# Shaping a minibinder against a Hoeflea DUF2383 protein

The lone tryptophan of the DUF2383 domain-containing protein from Hoeflea offers a binder a broad, flat ring to rest against. The site around it combines nonpolar and acidic helix residues with a loop bearing adjacent phenylalanines.

Target sequence: MTTQHANEETAKVLDAIGDTHVLLIDAVHGYDVMLEKAEPEITDTIRSIRQTNERQAGELASFLTSQGRHPSEDGSFMSTVHEGVVRTRAFFTDIDEDVLPSVADGERWLVSSYDDALEALAKHTQALPAATFDAAHTLLIKHRSELEDLIRGIETRHRAMAS

Starting minibinder, 73 residues: MTEIEKRLMELRADIFVLKSFLYGGEGSGKYFKNPFPDDPDLSEYETLEKLYNKIVDEYNEAYKEYLKEKAQQ

Co-folded model of the target and the binder:
């Protein structure tokens, strides 16, 4: 029971971090869809947001790999899958700066996923060795803070353009 | 990667985009053509909501297939 219970708590924490990694990959793929239809004025903004999420995905993947998980297999199939993107693109029209509130809400969904992962850490404080727990917590807090800054920047830019 | 895994991945990307637009506020639906010939008069919001629900249903069905394949491994 004790060993099985400890493994279950570790799995819950790593699964929550893995869920956030998957959502970041989903976001990156979603931005690739948007970029195919983006007007020149918004392309750099969308690309910059995508770059932030892609880096965050890589950093979470590195942490998960250090814990014996295999997010690189997910990342491998992620890099080769484009069929759903084509289907979604068939529905899109041209994307302009009025998309920014929607982009901010997508990033808020990512913040919520980080909050879920932080909650999992808080519930299972013995799931990881103390140094590993501290590294995970620091990484999750850093990424969450980056997203909050990103969202504020998106909203500020949108308000400035609306004036 | 298996075919079902590719499909799940594509559906997840679609869900991310549609959910972001569904909760993005006024005008978000303007980026999507109404693909429902039997409902030609849907508003932009109704079109987006119907499309989102359709894709979520497809994901849930695909996920059932994924679990069957995973259980066989």

All structures and outcomes here are computed, with a predicted interface's score deciding each verdict in place of an experiment. Every substitution is in the binder, and each mutant is compared with the baseline, the best design so far.

## S20Q

What follows when Ser20, in the binder's first helix, becomes glutamine?

Prediction: The mutant scores level with the baseline and is not kept. Serine only grazes the target, whereas glutamine lies against target Ser102, Gly106 and Trp109, with a backbone hydrogen bond to Ser102. Binder Phe21 loses contact with that serine, possibly offsetting the gain.

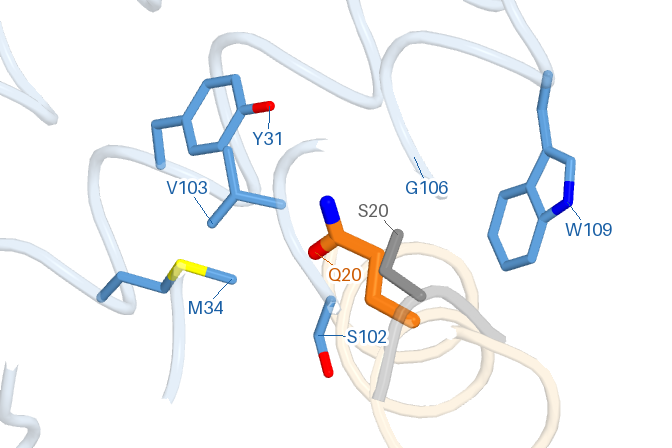
S20Q, with the old side chain gray, the new one orange, and target residues including Ser102, Gly106 and Trp109 blue. Here and below, any dashes link polar atoms that lie close in one sampled model; the text follows the consensus of the predictions, so the two can differ.

## I15V

Does shortening first-helix Ile15 to valine matter?

Prediction: Predicted affinity is essentially unchanged, and Ile15 stays. Isoleucine just brushes target Trp109 and valine has no lasting partner, so there is probably little to lose.

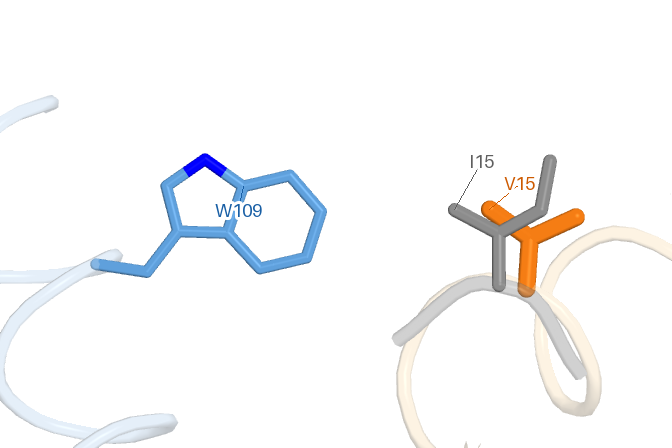
I15V beside target Trp109.

## M9S

How does serine fare in place of first-helix Met9?

Prediction: The two are comparable by the score, so the baseline stands. Methionine rests against target His29, Phe77 and Met78. Serine gives up His29 but keeps the others and hydrogen-bonds to the Met78 backbone, which may compensate.

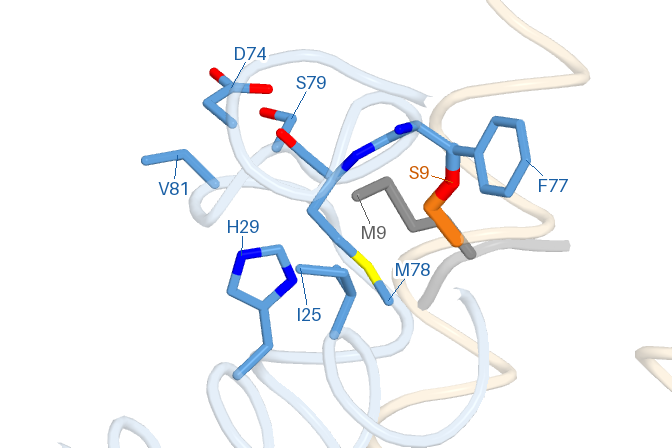
M9S near target His29, Phe77 and Met78.

## V17S

What does serine do in place of first-helix Val17?

Prediction: It is expected to reduce affinity, and Val17 stays. Valine nestles against target Gly30, Met34 and Phe92, a nonpolar patch likely to suit a hydroxyl poorly. The mutant cannot be placed reliably, so its contacts are unknown.

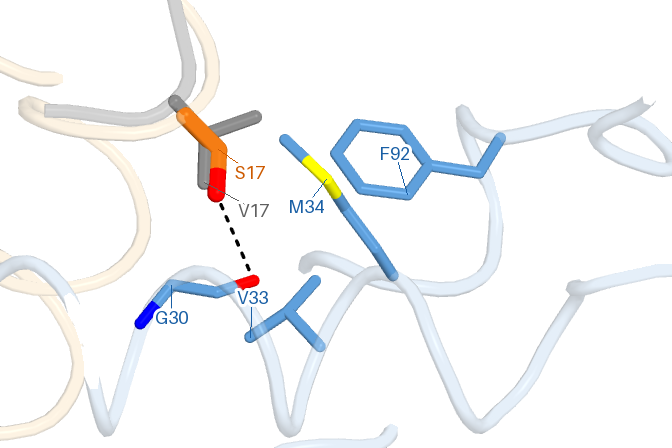
V17S with target Gly30, Val33, Met34 and Phe92.

## L11V

What comes of exchanging first-helix Leu11 for valine?

Prediction: The score is about the same, and the baseline holds. Leucine has no consistent partner, and valine only skims target Arg87 as the binder shifts, suggesting a peripheral position.

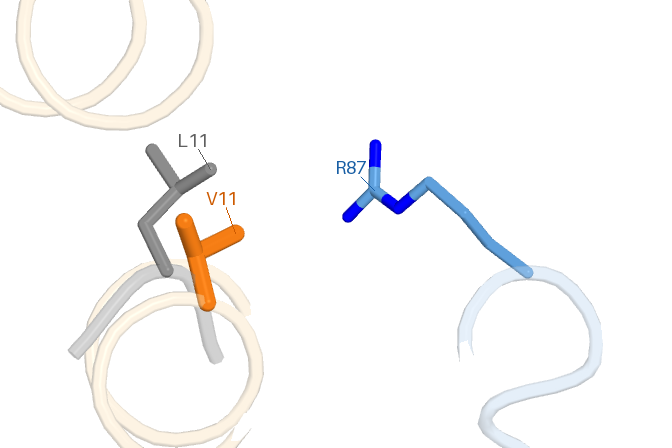
L11V beside target Arg87.

## F21I

How does isoleucine compare with first-helix Phe21?

Prediction: The mutant roughly ties the baseline and is set aside. Phenylalanine contacts target Met34, Phe92, Val99 and Ser102, while isoleucine, in a shifted pose, scarcely reaches Ser102. The contacts do not explain why this loss is tolerated.

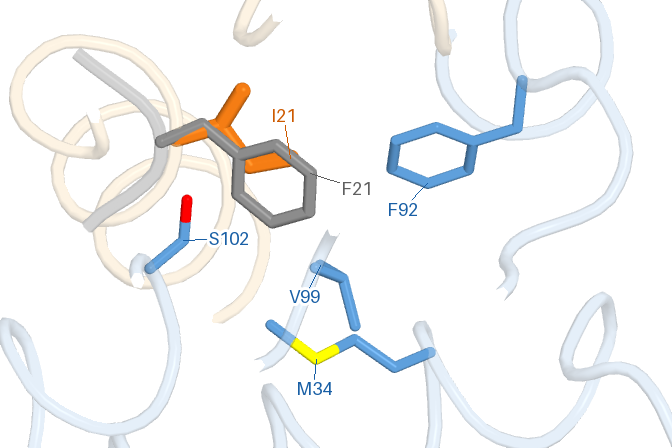
F21I among target Met34, Phe92, Val99 and Ser102.

## R12Y

What if first-helix Arg12 becomes tyrosine?

Prediction: The mutant scores far below the baseline, so Arg12 remains. Arginine lies against target Val22 and Asp26, forming a salt bridge with the latter. Neutral tyrosine cannot supply that charge pairing, a plausible cause, although the mutant yields no trustworthy pose to inspect.

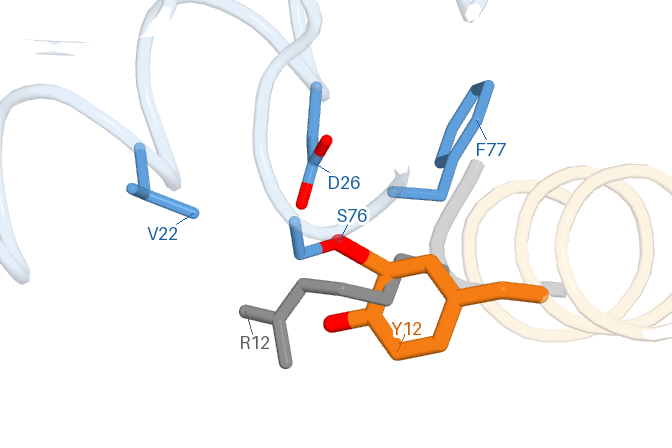
R12Y near target Val22 and Asp26.

## Y23M

What is the effect of methionine replacing first-helix Tyr23?

Prediction: Predicted affinity increases, and Y23M joins the baseline. Tyrosine hardly meets target Asp105, whereas methionine settles against both Asp105 and Trp109. Its flexible, sulfur-containing chain probably adapts to the tryptophan more readily than a rigid ring does.

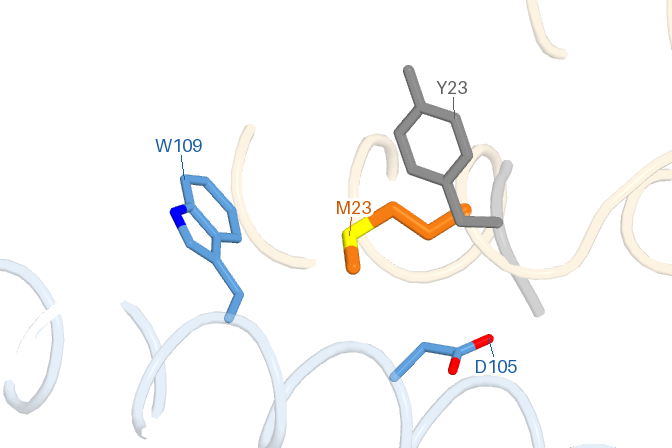
Y23M with target Asp105 and Trp109.

## Y31F

Does it matter if Tyr31, in the binder's loop, becomes phenylalanine?

Prediction: The mutant is inferior by the score and is dropped. The ring still meets target Ile95 and Val99, and backbone pairing with Thr93 persists. Hydrogen bonds to target Asp96 and the Val99 backbone vanish, which points to a role for the tyrosine hydroxyl.

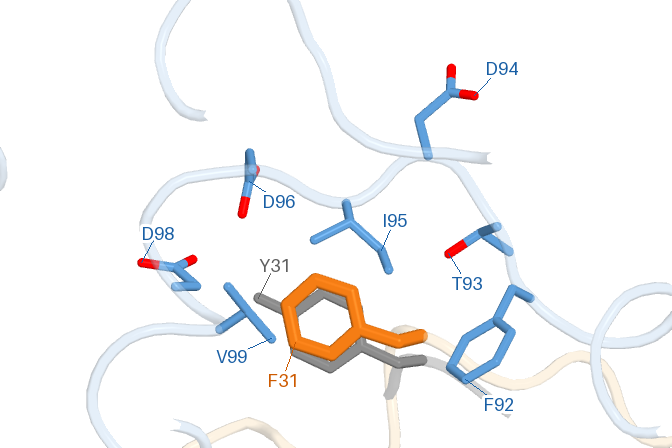
Y31F near target Thr93, Ile95, Asp96 and Val99.

## F32V

How does the design respond to valine at loop residue Phe32?

Prediction: It scores far above the baseline, and F32V is carried forward. Either residue contacts target Phe92, but the binder repositions: its Asp14 gains a salt bridge with target Arg89 and its Leu18 reaches Phe92, while some packing, including binder Pro35 against target Phe91, is lost. The smaller side chain may allow a better overall fit.

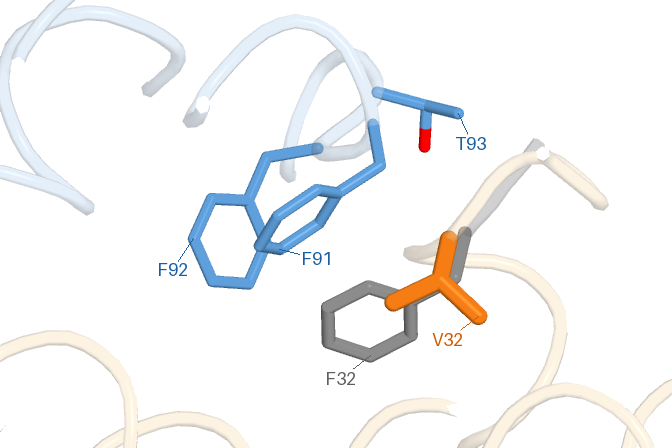
F32V beside target Phe91, Phe92 and Thr93.

## Y31I

What happens with isoleucine in place of loop Tyr31?

Prediction: Predicted affinity decreases sharply, and Tyr31 stays. Isoleucine keeps backbone bonding to target Thr93 but loses tyrosine's packing against Ile95, Asp96, Asp98 and Val99, along with its side-chain hydrogen bonds. A short, branched hydrocarbon apparently lacks both the reach and the polarity.

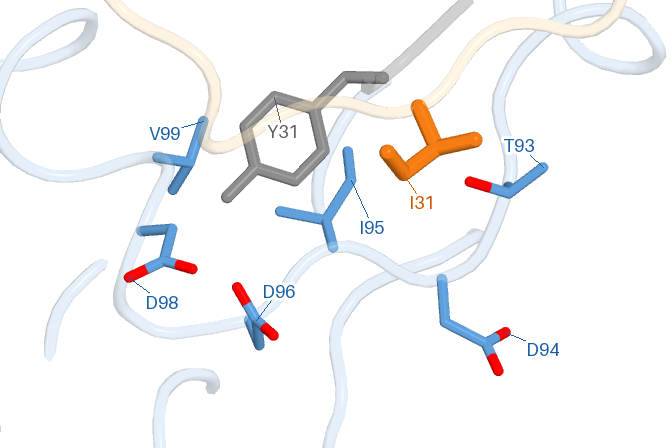
Y31I with target Thr93, Ile95, Asp96, Asp98 and Val99.

## Y31G

What about glycine at the same loop position?

Prediction: This mutant is far inferior by the score and is not kept. Of tyrosine's contacts, only backbone bonding to target Thr93 survives. Binder Met23 also leaves target Trp109, and binder Ser28 loses its hydrogen bond to target Ser102, so the ring may help organize its surroundings.

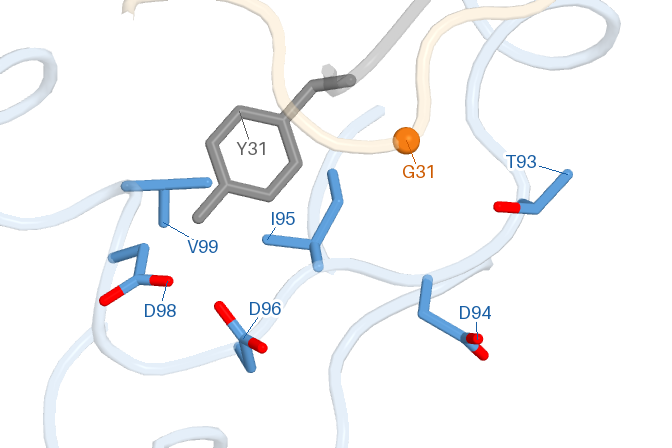
Y31G near target Thr93, Asp96 and Val99.

## L51F

What results when Leu51, in the binder's second helix, becomes phenylalanine?

Prediction: The substitution is expected to reduce affinity greatly, so Leu51 remains. Both residues touch target Phe91, but the pose moves and binder Tyr31 stops packing against target Asp96. The bulkier ring may disturb the fit, though the contacts hardly account for so large a drop.

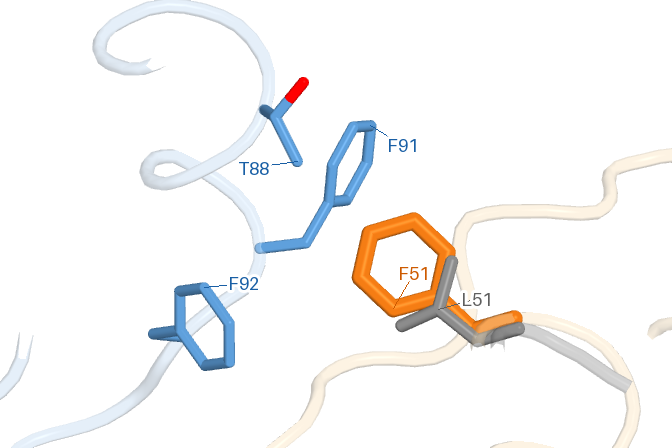
L51F with target Thr88, Phe91 and Phe92.

## K33M

How does methionine compare with loop Lys33?

Prediction: It scores below the baseline, which keeps lysine. Both residues pair backbones with target Phe91 and lean on Thr93, so the contacts offer no explanation. Losing a positive charge near an acidic target is one possibility.

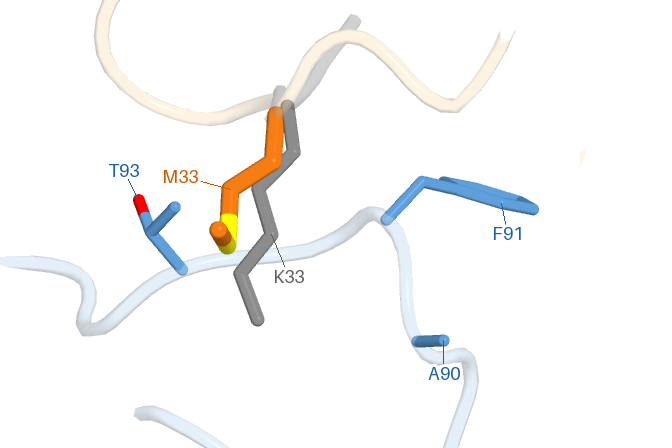
K33M beside target Ala90, Phe91 and Thr93.

## S20T

What does threonine do in place of first-helix Ser20?

Prediction: Predicted affinity decreases, and Ser20 stays. Serine skims target Ser102 and Gly106, while threonine sits against Gly106. Binder Phe16 gains contact with the target's Tyr31, but binder Met9 loses target His29. Since the larger glutamine is tolerated in the starting design, branching near the backbone is a likelier cause than size.

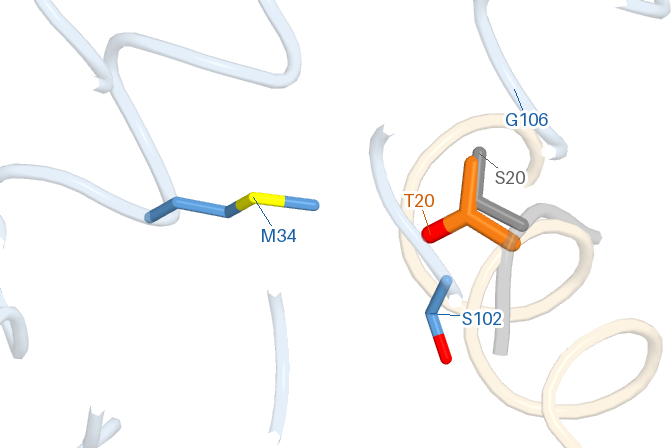
S20T with target Met34, Ser102 and Gly106.

## Y31R

How does arginine fare in place of loop Tyr31?

Prediction: The mutant scores far below the baseline and is discarded. Tyrosine lies against target Asp96 and Asp98, yet arginine, despite its complementary charge, finds no stable partner. The pose shifts and binder Lys30 loses its salt bridge to Asp98, suggesting that charge cannot replace tyrosine's shape and hydrogen bonds.

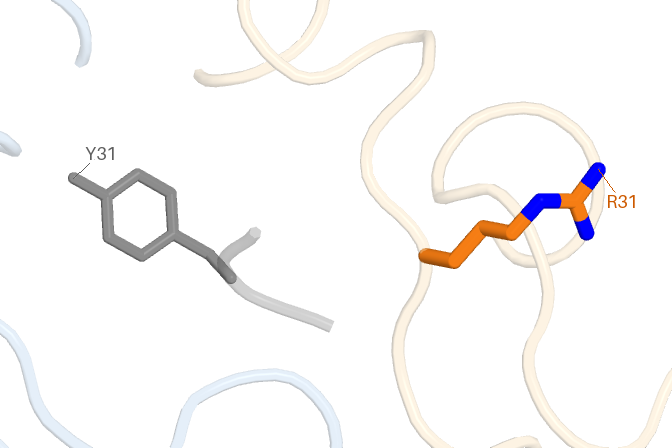
Y31R, with the old binder laid onto the new pose and no target residue drawn.

## M9I

What follows when first-helix Met9 becomes isoleucine?

Prediction: The mutant is superior by the score and becomes the baseline. Methionine here contacts target His29 and Met78; isoleucine keeps both and adds Phe77, His82 and Val85. Binder Glu5, Leu8 and Tyr66 also reach target Phe77. Given serine's earlier tie, methionine seems to underuse a patch that a compact, branched side chain fills better.

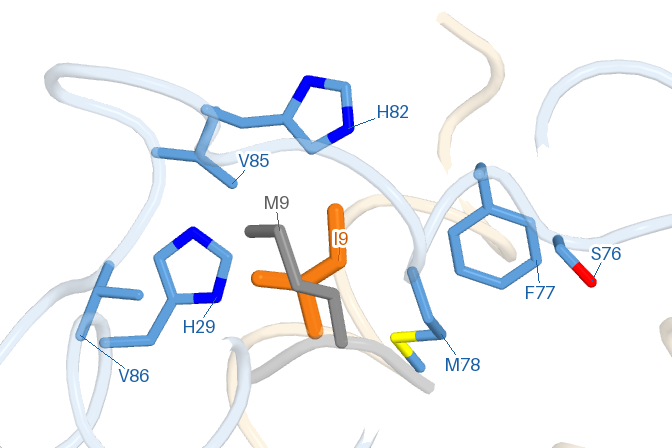
M9I among target His29, Phe77, Met78, His82 and Val85.

## What this target wants from a binder

The best design combines Y23M, F32V and M9I. It scores far above the start, and its interface is predicted with confidence.

Final sequence: MTEIEKRLIELRADIFVLKSFLMGGEGSGKYVKNPFPDDPDLSEYETLEKLYNKIVDEYNEAYKEYLKEKAQQ

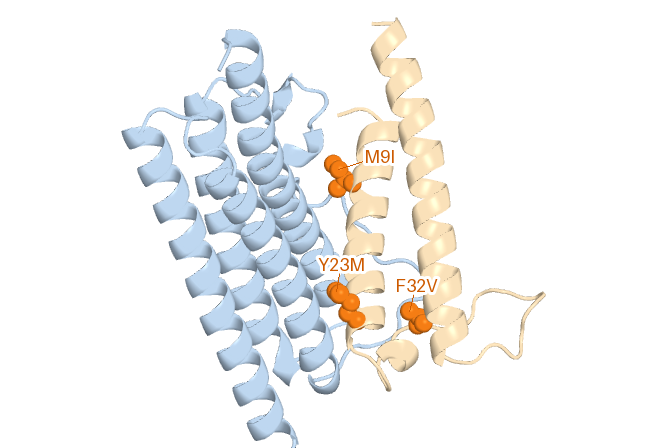
The whole final complex, with the target pale blue, the binder pale orange and the side chains that differ from the start as orange spheres.

Along the binder's first helix, the predictions favor a positive Arg12 opposite target Asp26, together with well-fitted nonpolar side chains: branched Ile9 by target Phe77 and Met78, Val17 by target Met34 and Phe92, and flexible Met23 on target Trp109. Binder Phe16 also packs broadly, though no mutant tests it.

In the binder's loop, they favor Tyr31, whose ring and hydroxyl engage the target from Ile95 to Val99, followed by a small Val32 and a charged Lys33. Backbone hydrogen bonds tie this stretch to target Phe91 and Thr93.

Binder positions 11, 15 and 21 tolerate the smaller nonpolar residues tried. The predictions argue against tyrosine at 12, polar serine at 17, branched threonine at 20, methionine at 33, bulky phenylalanine at 32 or 51, and every tested replacement for Tyr31.